Engineer: The target is an HD domain-containing protein from Alphaproteobacteria: MSEPVINNFEHIVAAVKAFHEHEGSGHDWQHIRRVCATAGRLAREENADLDVVMLIALLHDVDDRKLTGDVNTEKTLPAARRIMTEAGIDAAVIETVLKGIGSIGFHKTLSGNVERSLEAKIVSDADQLDAIGAIGIARTFVYGAFKSRQMFDPDEIPMETFTKEQYAANNGSTVAHFFEKLLKLHTMMHTNAGRREGQTRHNMMVDYLDAFFREVDASEEWKLRLEKYRMPRDEPSYVFEDFSEARSMAI

The starting minibinder is: SNASFAFDEDDEFDPPEYVKEARAFKKALLEAADEEEDSPELLSMIANSSIDILRTMAVALTLMVAHSGGKRRAAYEKYYDMVKAELERKLQ

Predicted structure:
């Protein structure tokens, strides 16, 4: 199990890297690189098939309609198929990878009935993890500026649930986007390893927003809104947060 | 796995030859995309490349085809066919 070798993987990496460098699309090589690195780490923690995970991660965006301009490429995955076929990857592995790529996507997560392999769950988690934590904070404000969103509107009320159409038309501030989506993502992880890393990145964002709200003198309503997303802290949880023991002592 | 190690190597120093060749090939493809005549540079690159570089070129062309339409897509499909033919010839 520790010896799988991806045929011609270096050539796939080189071409994908060169293609995505300096794209300006939000699908740049650094995003792909981070997703691959995170997915690799999660795959080892979950004892998943590393070759399948790495292929899904590397190729998950090559047929994305935002890049190709064609909705049908997301359904048929022609570039991913051709790339793996050219590399001489076994047909059974190709179909496993394509099924994995096809099961990933925001709209498919919202449908709630998508069957995912462990490897697809790992890549889905790794991709969503790149939207949160320190990197996610940076990416969100860059995207907000690109969309001409203001950073923060003290008088707005974040929309907590969206239809797909409402989400696409949303003109709220970048800070509102945390409450509308980013502060919920850690609960949507599919794997135990993804959930653990998601929790760490979530806590980073809450701490960031604490500081942000202090610096802008945010209303008490905003601070209370943030409290709904604060997770219990571990320290000194060794002593006080074992409530079964605390209840025993009260007895 | 070898996949994890390949990513780490690319981050810090002189890129691997495969990356250098992929960048050069993409640049030549972009420069040739709107020309009706075959690019002498691209034809030379295809004819003189090793099997390993031809494999990288095939992936690069697959990406360029997927992200292009019209005349550009047709041109990239043509170069892809040439790369495939040369690769098959060298693998015999």
């Amino acid at each position: 199990m520790s010896e799988p070798v991806i045929n011609n993987f270096e050539h796939i990496v080189a071409a994908v890297k060169a293609f995505h460098e300096h794209e300006g699309s939000g699908h740049d090589w650094q995003h792909i690189r981070r997703v691959c690195a995170t997915a690799g780490r999660l795959a080892r923690e979950e004892n998943a098939d590393l070759d399948v995970v790495m292929l899904i991660a590397l190729l998950h965006d090559v047929d994305d309609r935002k890049l190709t301009g064609d909705v049908n490429t997301e359904k048929t995955l022609p570039a991913a198929r051709r790339i793996m076929t050219e590399a001489g990857i076994d047909a059974a592995v190709i179909e496993t990878v394509l099924k994995g790529i096809g099961s990933i996507g925001f709209h498919k997560t919202l449908s709630g009935n998508v069957e995912r392999s462990l490897e697809a769950k790992i890549v889905s988690d790794a991709d969503q993890l790149d939207a949160i934590g320190a990197i996610g904070i940076a990416r969100t404000f860059v995207y907000g500026a690109f969309k001409s969103r203001q950073m923060f509107d003290p008088d707005e009320i974040p929309m907590e649930t969206f239809t797909k159409e409402q989400y696409a038309a949303n003109n709220g501030s970048t800070v509102a986007h945390f409450f509308e989506k980013l502060l919920k993502l850690h609960t949507m992880m599919h794997t135990n390893a993804g959930r653990r890393e998601g929790q760490t990145r979530h806590n980073m964002m809450v701490d960031y927003l604490d500081a942000f709200f202090r610096e802008v003198d945010a209303s008490e309503e905003w601070k209370l809104r943030l409290e709904k997303y604060r997770m219990p802290r571990d320290e000194p949880s060794y002593v006080f947060e074992d409530f079964s023991e605390a209840r025993s002592m009260a007895i | 796995s070898n996949a994890s190690f390949a990513f780490d190597e690319d981050d810090e120093f002189d890129p691997p030859e495969y990356v250098k060749e992929a960048r050069a090939f993409k640049k030549a493809l972009l420069e040739a995309a709107d020309e009706e005549e075959d690019s002498p540079e691209l034809l030379s690159m295809i004819a003189n490349s090793s099997i390993d570089i031809l494999r990288t070129m095939a992936v690069a062309l697959t990406l360029m085809v997927a992200h292009s339409g019209g005349k550009r897509r047709a041109a990239y499909e043509k170069y892809y066919d040439m790369v495939k033919a040369e690769l098959e010839r060298k693998l015999q």

Analyst: Every structure, gain, loss and neutral effect here is a computational estimate, not a measurement.

Engineer: The first trial changes binder serine 1 to aspartate and leucine 63 to tyrosine. Ser1 has no stable contact, while Leu63, in helix 4, rests against target Ala15, Val16, Phe19, Val62 and Ile83. Would binding be worse or better?

Analyst: Worse, as predicted, so the starting design stays. The binder shifts, Tyr63 loses target Ala15 and Ile83, and Asp1 only grazes the target. This hydrophobic patch probably suits leucine better than a larger ring with a hydroxyl.

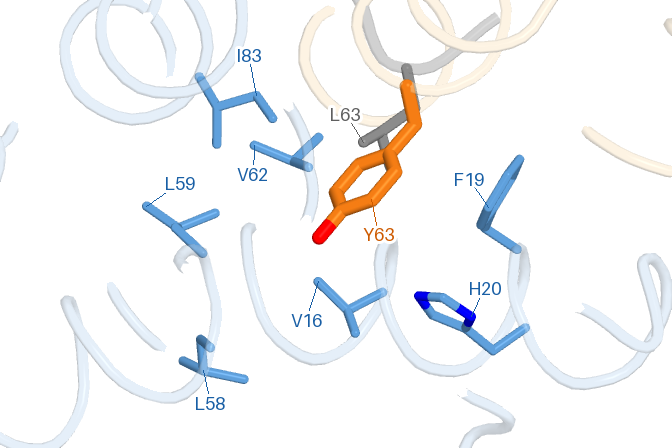
Leucine 63 to tyrosine, with the old side chain gray, the new one orange, and target residues including Val16, Phe19 and Val62 blue. Only one of the repeated predictions is pictured each time, with dashes for its possible hydrogen bonds; some don't hold up in repeat predictions, and the text doesn't count them.

Engineer: What is the binding consequence of aspartate 8 to alanine with alanine 58 to arginine? Neither original residue holds a target contact.

Analyst: Enhanced binding is predicted, and both edits carry forward. Binder Arg58 forms a salt bridge with target Glu86 and hydrogen-bonds to its backbone, while binder Lys84 stops packing there. Ala8 makes no lasting contact, so arginine's reach and charge are the likelier cause, though the edits are not separated.

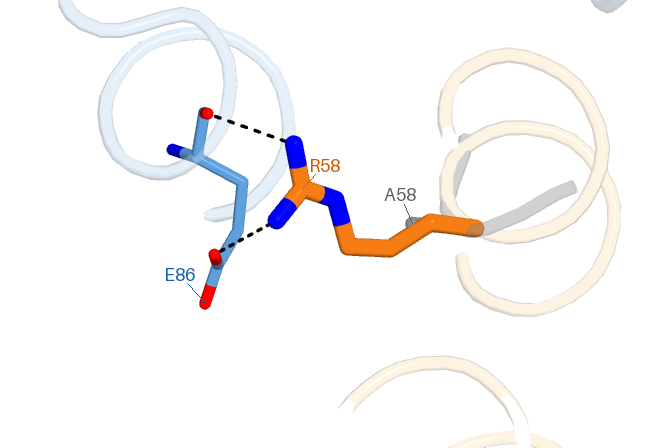
Alanine 58 to arginine, with target Glu86.

Engineer: Next are aspartate 11 to glycine and aspartate 14 to alanine, in a binder loop. Asp11 forms salt bridges with target Lys17 and Arg33, and Asp14 has no regular partner. What do you predict for engagement?

Analyst: Probably much stronger engagement, making this the best design so far. The pose shifts, and the new alanine meets target Glu10, Val13 and Ala14. Binder Pro15 also reaches Glu10, while Gly11 just brushes Arg33. Shedding two carboxylates may let the loop settle on a partly hydrophobic, partly acidic helix, outweighing the lost bridges.

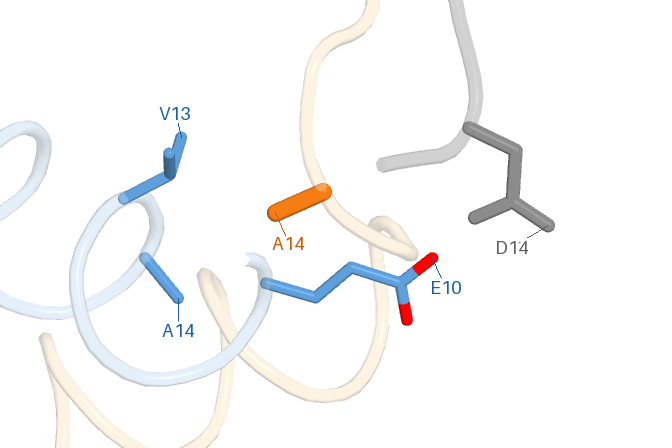
Aspartate 14 to alanine, with the old binder overlaid on the new pose, beside target Glu10, Val13 and Ala14.

Engineer: Binder Val19 touches target Ala14 and Lys17, and Arg58 holds target Glu86. Is binding up, down or flat after valine 19 to lysine and arginine 58 to leucine?

Analyst: Far down in the prediction, so neither is kept. The binder moves, with Leu58 now against target Ile6 and Lys19 lacking a stable contact. Leucine cannot replace the salt bridge, and lysine may be repelled by target Lys17, so either could contribute.

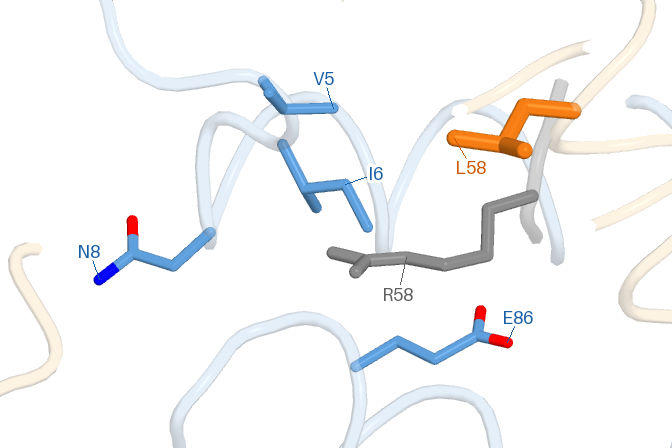
Arginine 58 to leucine, with target Val5, Ile6, Asn8 and Glu86.

Engineer: Would phenylalanine 5 to lysine and arginine 55 to lysine make binding worse or better? Binder Phe5 lies against target Leu50 and Met54. Arg55 hydrogen-bonds to target Asn8 and touches His11.

Analyst: Better, by prediction, and this becomes the best design so far. Lys5 only skims Leu50, and Lys55 keeps His11. Binder Ser1 gains hydrogen bonds to target Asp51, and binder Ser4 meets Leu50. The edited residues' own contacts don't explain the gain, but the binder's N-terminus may sit more comfortably.

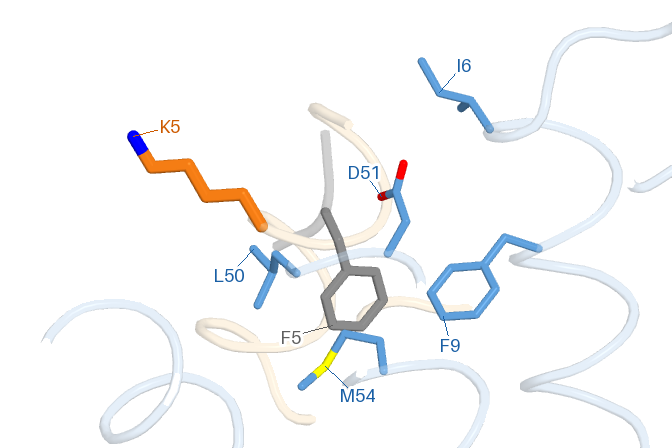
Phenylalanine 5 to lysine, near target Leu50, Asp51 and Met54.

Engineer: How would you summarise serine 1 to histidine with lysine 55 to histidine? Binder Ser1 bonds to target Asp51, and Lys55 leans on target His11.

Analyst: Reduced binding is expected, so both are dropped. Binder His55 touches target Asn8 and His11, but His1 finds no partner, and binder Ser4 stops packing against target Leu50 and Asp51. A looser N-terminus or the lost positive charge at 55 could be responsible.

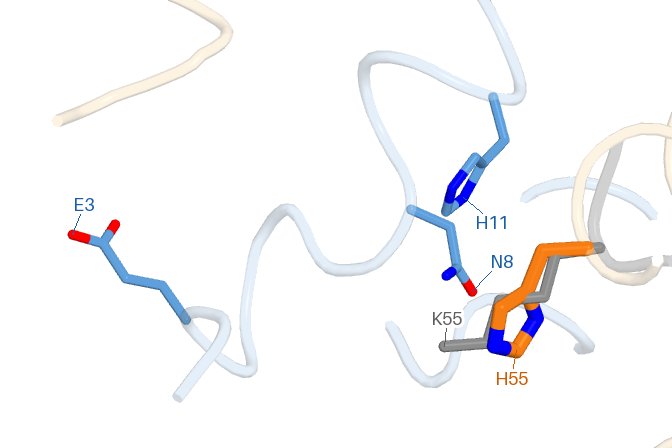
Lysine 55 to histidine, with target Glu3, Asn8 and His11.

Engineer: Binder Ala60 touches target Phe19, while His67 contacts target Leu67 and Thr68 and bonds to the backbone of target Val62. Predict engagement after alanine 60 to leucine and histidine 67 to asparagine.

Analyst: Probably no change, and neither edit is adopted. Leu60 still meets Phe19, and Asn67 touches Phe19 and Leu67 without the backbone bond. That bond may be dispensable, or offset by a new one from binder Lys26 to the backbone of target Ala18.

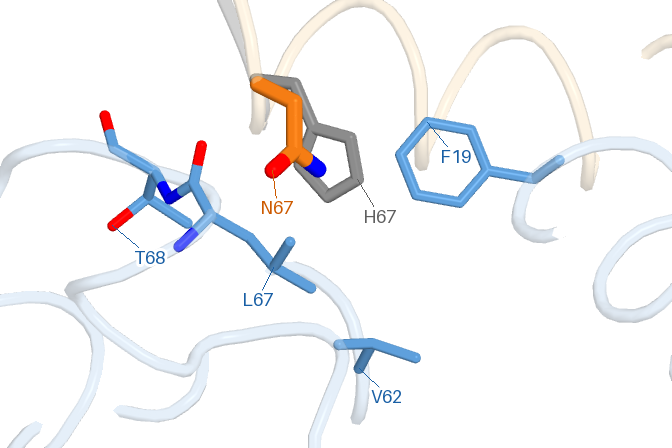
Histidine 67 to asparagine, with target Phe19, Val62, Leu67 and Thr68.

Engineer: Up, down or flat after aspartate 52 to glutamate and valine 65 to serine? Binder Asp52 hydrogen-bonds to target His11, and Val65 has no consistent contact.

Analyst: Predicted binding is flat, so the best design so far stands. Glu52 keeps the bond and adds packing against His11, while Ser65 stays unengaged. Either length of acidic side chain seems to serve.

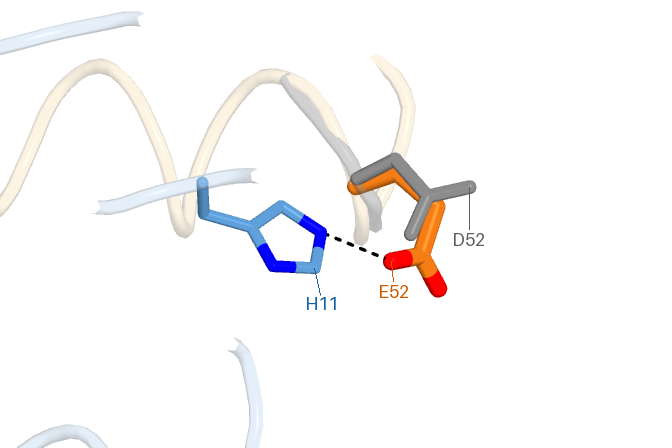
Aspartate 52 to glutamate, with target His11.

Engineer: Binder Ala3 touches target Ile6, and Thr56 grazes target His11, Ala14 and Ala15. Would alanine 3 to phenylalanine and threonine 56 to tyrosine make binding worse or better?

Analyst: Worse in the model, and both are discarded. Phe3 reaches target Phe9, Val13, Met54, Leu55 and Leu58, and Tyr56 lies on Ala14 and Ala15. However, the pose shifts, and binder Ser1 and Ser4 lose hydrogen bonds to target Asp51. Accommodating the rings may cost more than their packing returns.

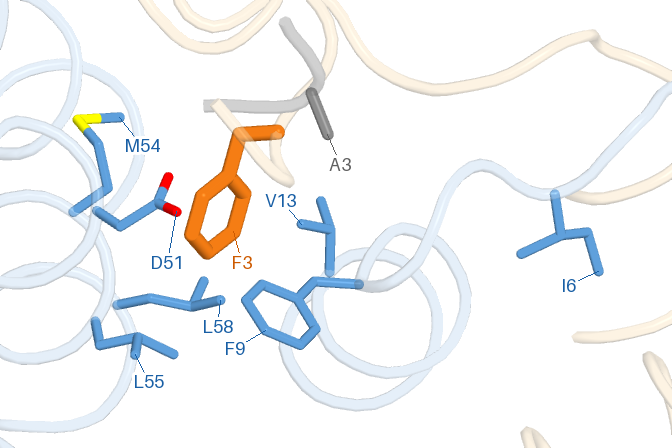
Alanine 3 to phenylalanine, among target residues including Ile6, Phe9, Val13 and Met54.

Engineer: What follows from aspartate 52 to lysine with lysine 55 to asparagine? Both binder residues contact target His11, Asp52 through a hydrogen bond.

Analyst: Reduced binding is computed, so neither carries forward. Both replacements still touch His11, but Lys52 bonds through its backbone, and binder Tyr80 loses its bond to target Glu86. The histidine's surroundings may prefer an acid at 52 and lysine at 55, though the two effects can't be separated.

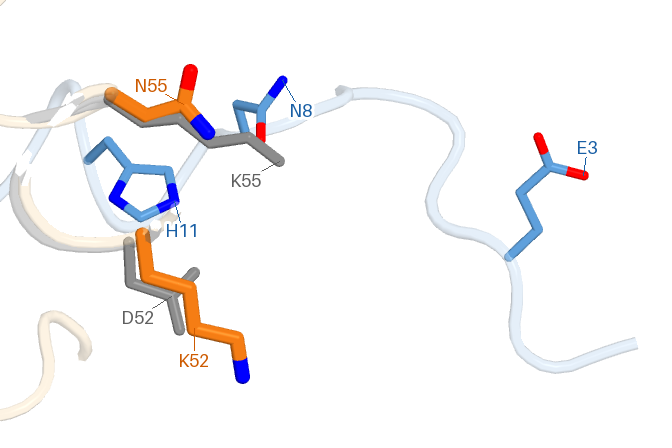
Aspartate 52 to lysine and lysine 55 to asparagine, with target Glu3, Asn8 and His11.

Engineer: Predict engagement for alanine 8 to valine and alanine 22 to leucine. Binder Ala8 now touches target Met54 and bonds through its backbone to target Arg33. Ala22 lightly brushes target Ala14, Ala15 and Ala18.

Analyst: Probably weaker engagement, so both alanines stay. Val8 adds target Gly40, and Leu22 presses on those three target alanines, but binder Ser4 loses Met54 and binder Val19 loses target Lys17. Extra bulk in close quarters may dislodge neighbouring contacts.

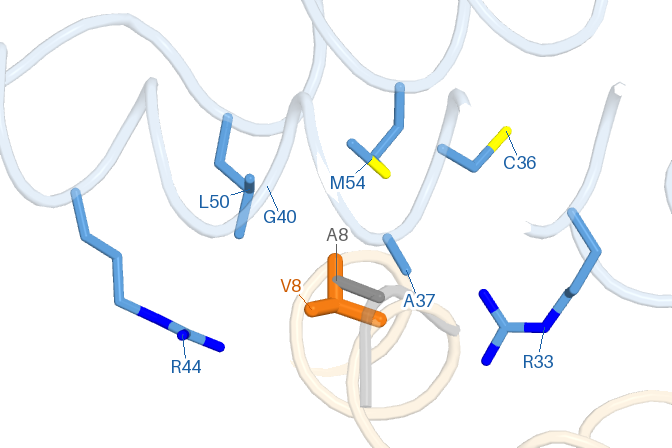
Alanine 8 to valine, near target Arg33, Gly40 and Met54.

Engineer: Up, down or flat for histidine 67 to tyrosine with leucine 91 to alanine? Binder His67 contacts target Val62, Leu67 and Thr68, while Leu91 has no target partner.

Analyst: Flat, the prediction says, and neither is retained. Tyr67 keeps those contacts and adds target Phe19 and a hydrogen bond to target His20. Binder Phe7 and Ala8 lose their backbone bonds to target Arg33. These changes may cancel, or each may matter little.

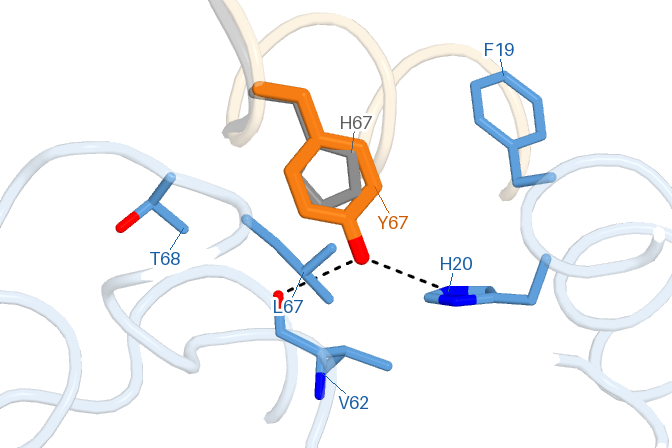
Histidine 67 to tyrosine, with target Phe19, His20, Val62, Leu67 and Thr68.

Engineer: Binder Lys84 forms a salt bridge with target Glu86, and Leu91 remains unengaged. Would lysine 84 to arginine and leucine 91 to methionine be worse or better?

Analyst: Neither better nor worse for predicted binding, so the design is unchanged. Arg84 preserves the bridge and packs against Glu86, while Met91 finds no contact. The two bases appear interchangeable here.

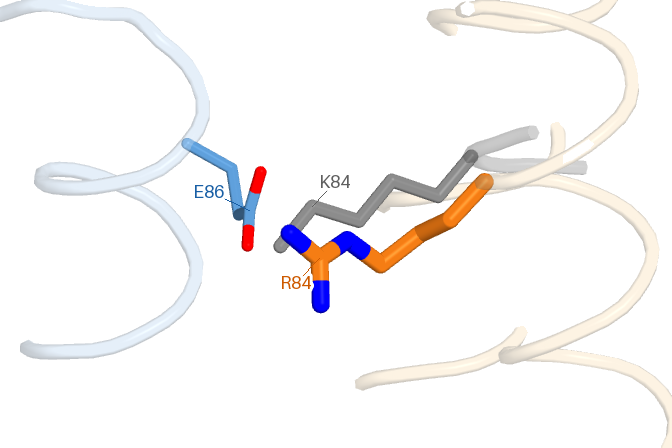
Lysine 84 to arginine, with target Glu86.

Engineer: Summarise serine 4 to glutamate with methionine 57 to lysine. Binder Ser4 sits against target Leu50, Asp51 and Met54, hydrogen-bonding to Asp51. Met57 makes no lasting contact.

Analyst: Unaltered binding is predicted, and both are set aside. Glu4 keeps Leu50 and forms a salt bridge with target Arg44, while Lys57 has no partner. Binder Phe7 loses target Val13 and Trp29, which may offset the new bridge.

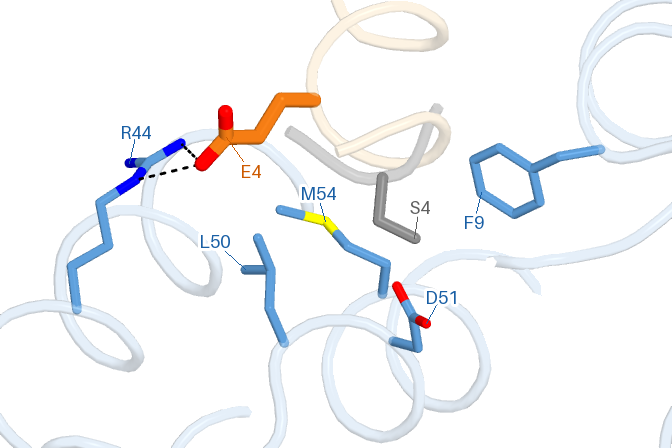
Serine 4 to glutamate, near target Arg44, Leu50, Asp51 and Met54.

Engineer: What do you predict for glutamate 9 to glutamine and phenylalanine 13 to lysine? Binder Glu9 skims target Arg33 and Arg44, and Phe13, in the loop, covers target Phe9, Glu10 and Val13.

Analyst: Probably weaker engagement, so neither is kept. Gln9 only grazes Arg44, and Lys13 holds none of the ring's contacts. Losing aromatic cover on that patch is a plausible cause, though removing an acid near two target arginines could contribute.

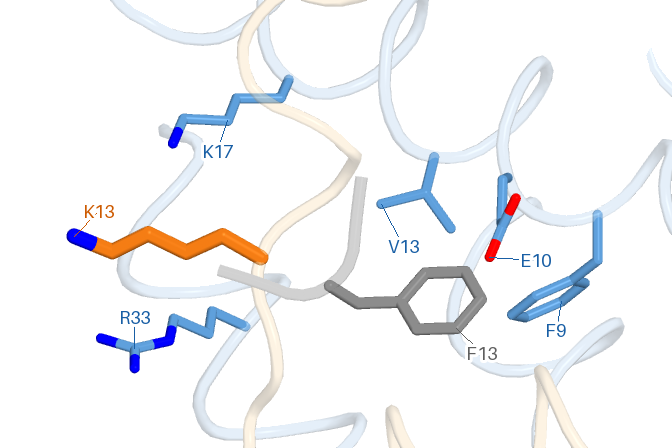
Phenylalanine 13 to lysine, near target Phe9, Glu10 and Val13.

Engineer: Up, down or flat after alanine 66 to serine and lysine 84 to glutamate? Binder Ala66 brushes target Thr68 and Ala79, and Lys84 pairs with target Glu86.

Analyst: Modelled binding is flat, and the best design so far stays. Ser66 hydrogen-bonds to target Asp63, while Glu84 loses the salt bridge. Either the new bond compensates, or that bridge matters little with binder Arg58 also serving Glu86.

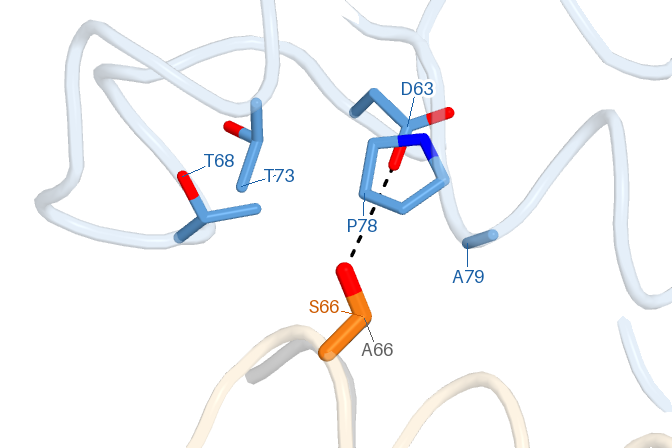
Alanine 66 to serine, near target Asp63, Thr68 and Ala79.

Engineer: Which design is best overall?

Analyst: The one from the fifth trial, predicted to bind far better than the start. It carries phenylalanine 5 to lysine, aspartate 8 to alanine, aspartate 11 to glycine, aspartate 14 to alanine, arginine 55 to lysine and alanine 58 to arginine.

Its sequence is: SNASKAFAEDGEFAPPEYVKEARAFKKALLEAADEEEDSPELLSMIANSSIDILKTMRVALTLMVAHSGGKRRAAYEKYYDMVKAELERKLQ

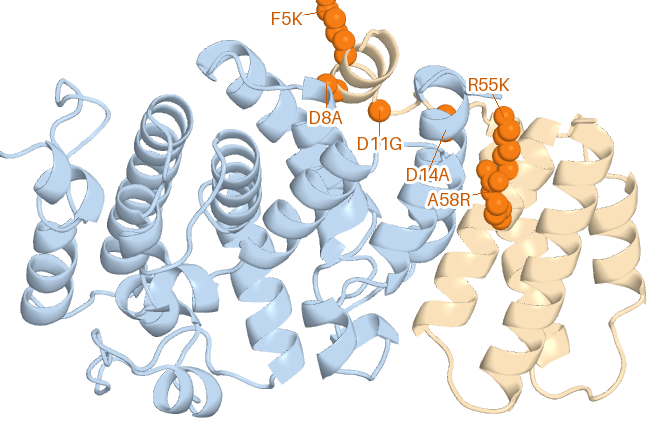
The final complex, with the target pale blue, the binder pale orange and side chains that differ from the start as orange spheres.

Engineer: What does this target want from a binder?

Analyst: The predictions favor hydrophobic cover in two areas. Binder Phe7 and Phe13 cover the patch around target Phe9 and Val13, while binder Val59, Leu63 and Met64 line the surface around target Ala15, Phe19 and Ile83. They also favor small, uncharged residues at binder positions 8, 11 and 14, with the largest gain coming from the last two together.

Among polar contacts, they favor arginine at 58 facing target Glu86, an acid at 52 and lysine at 55 beside target His11, and serine at 1 near target Asp51. Binder positions 67 and 84 appear tolerant.

With the caution that every edit comes paired, the predictions argue against extra bulk at binder positions 3, 8, 22, 56 and 63, lysine at 13, 19 or 52, and leucine at 58. A larger side chain can gain contacts while the design as a whole fares worse.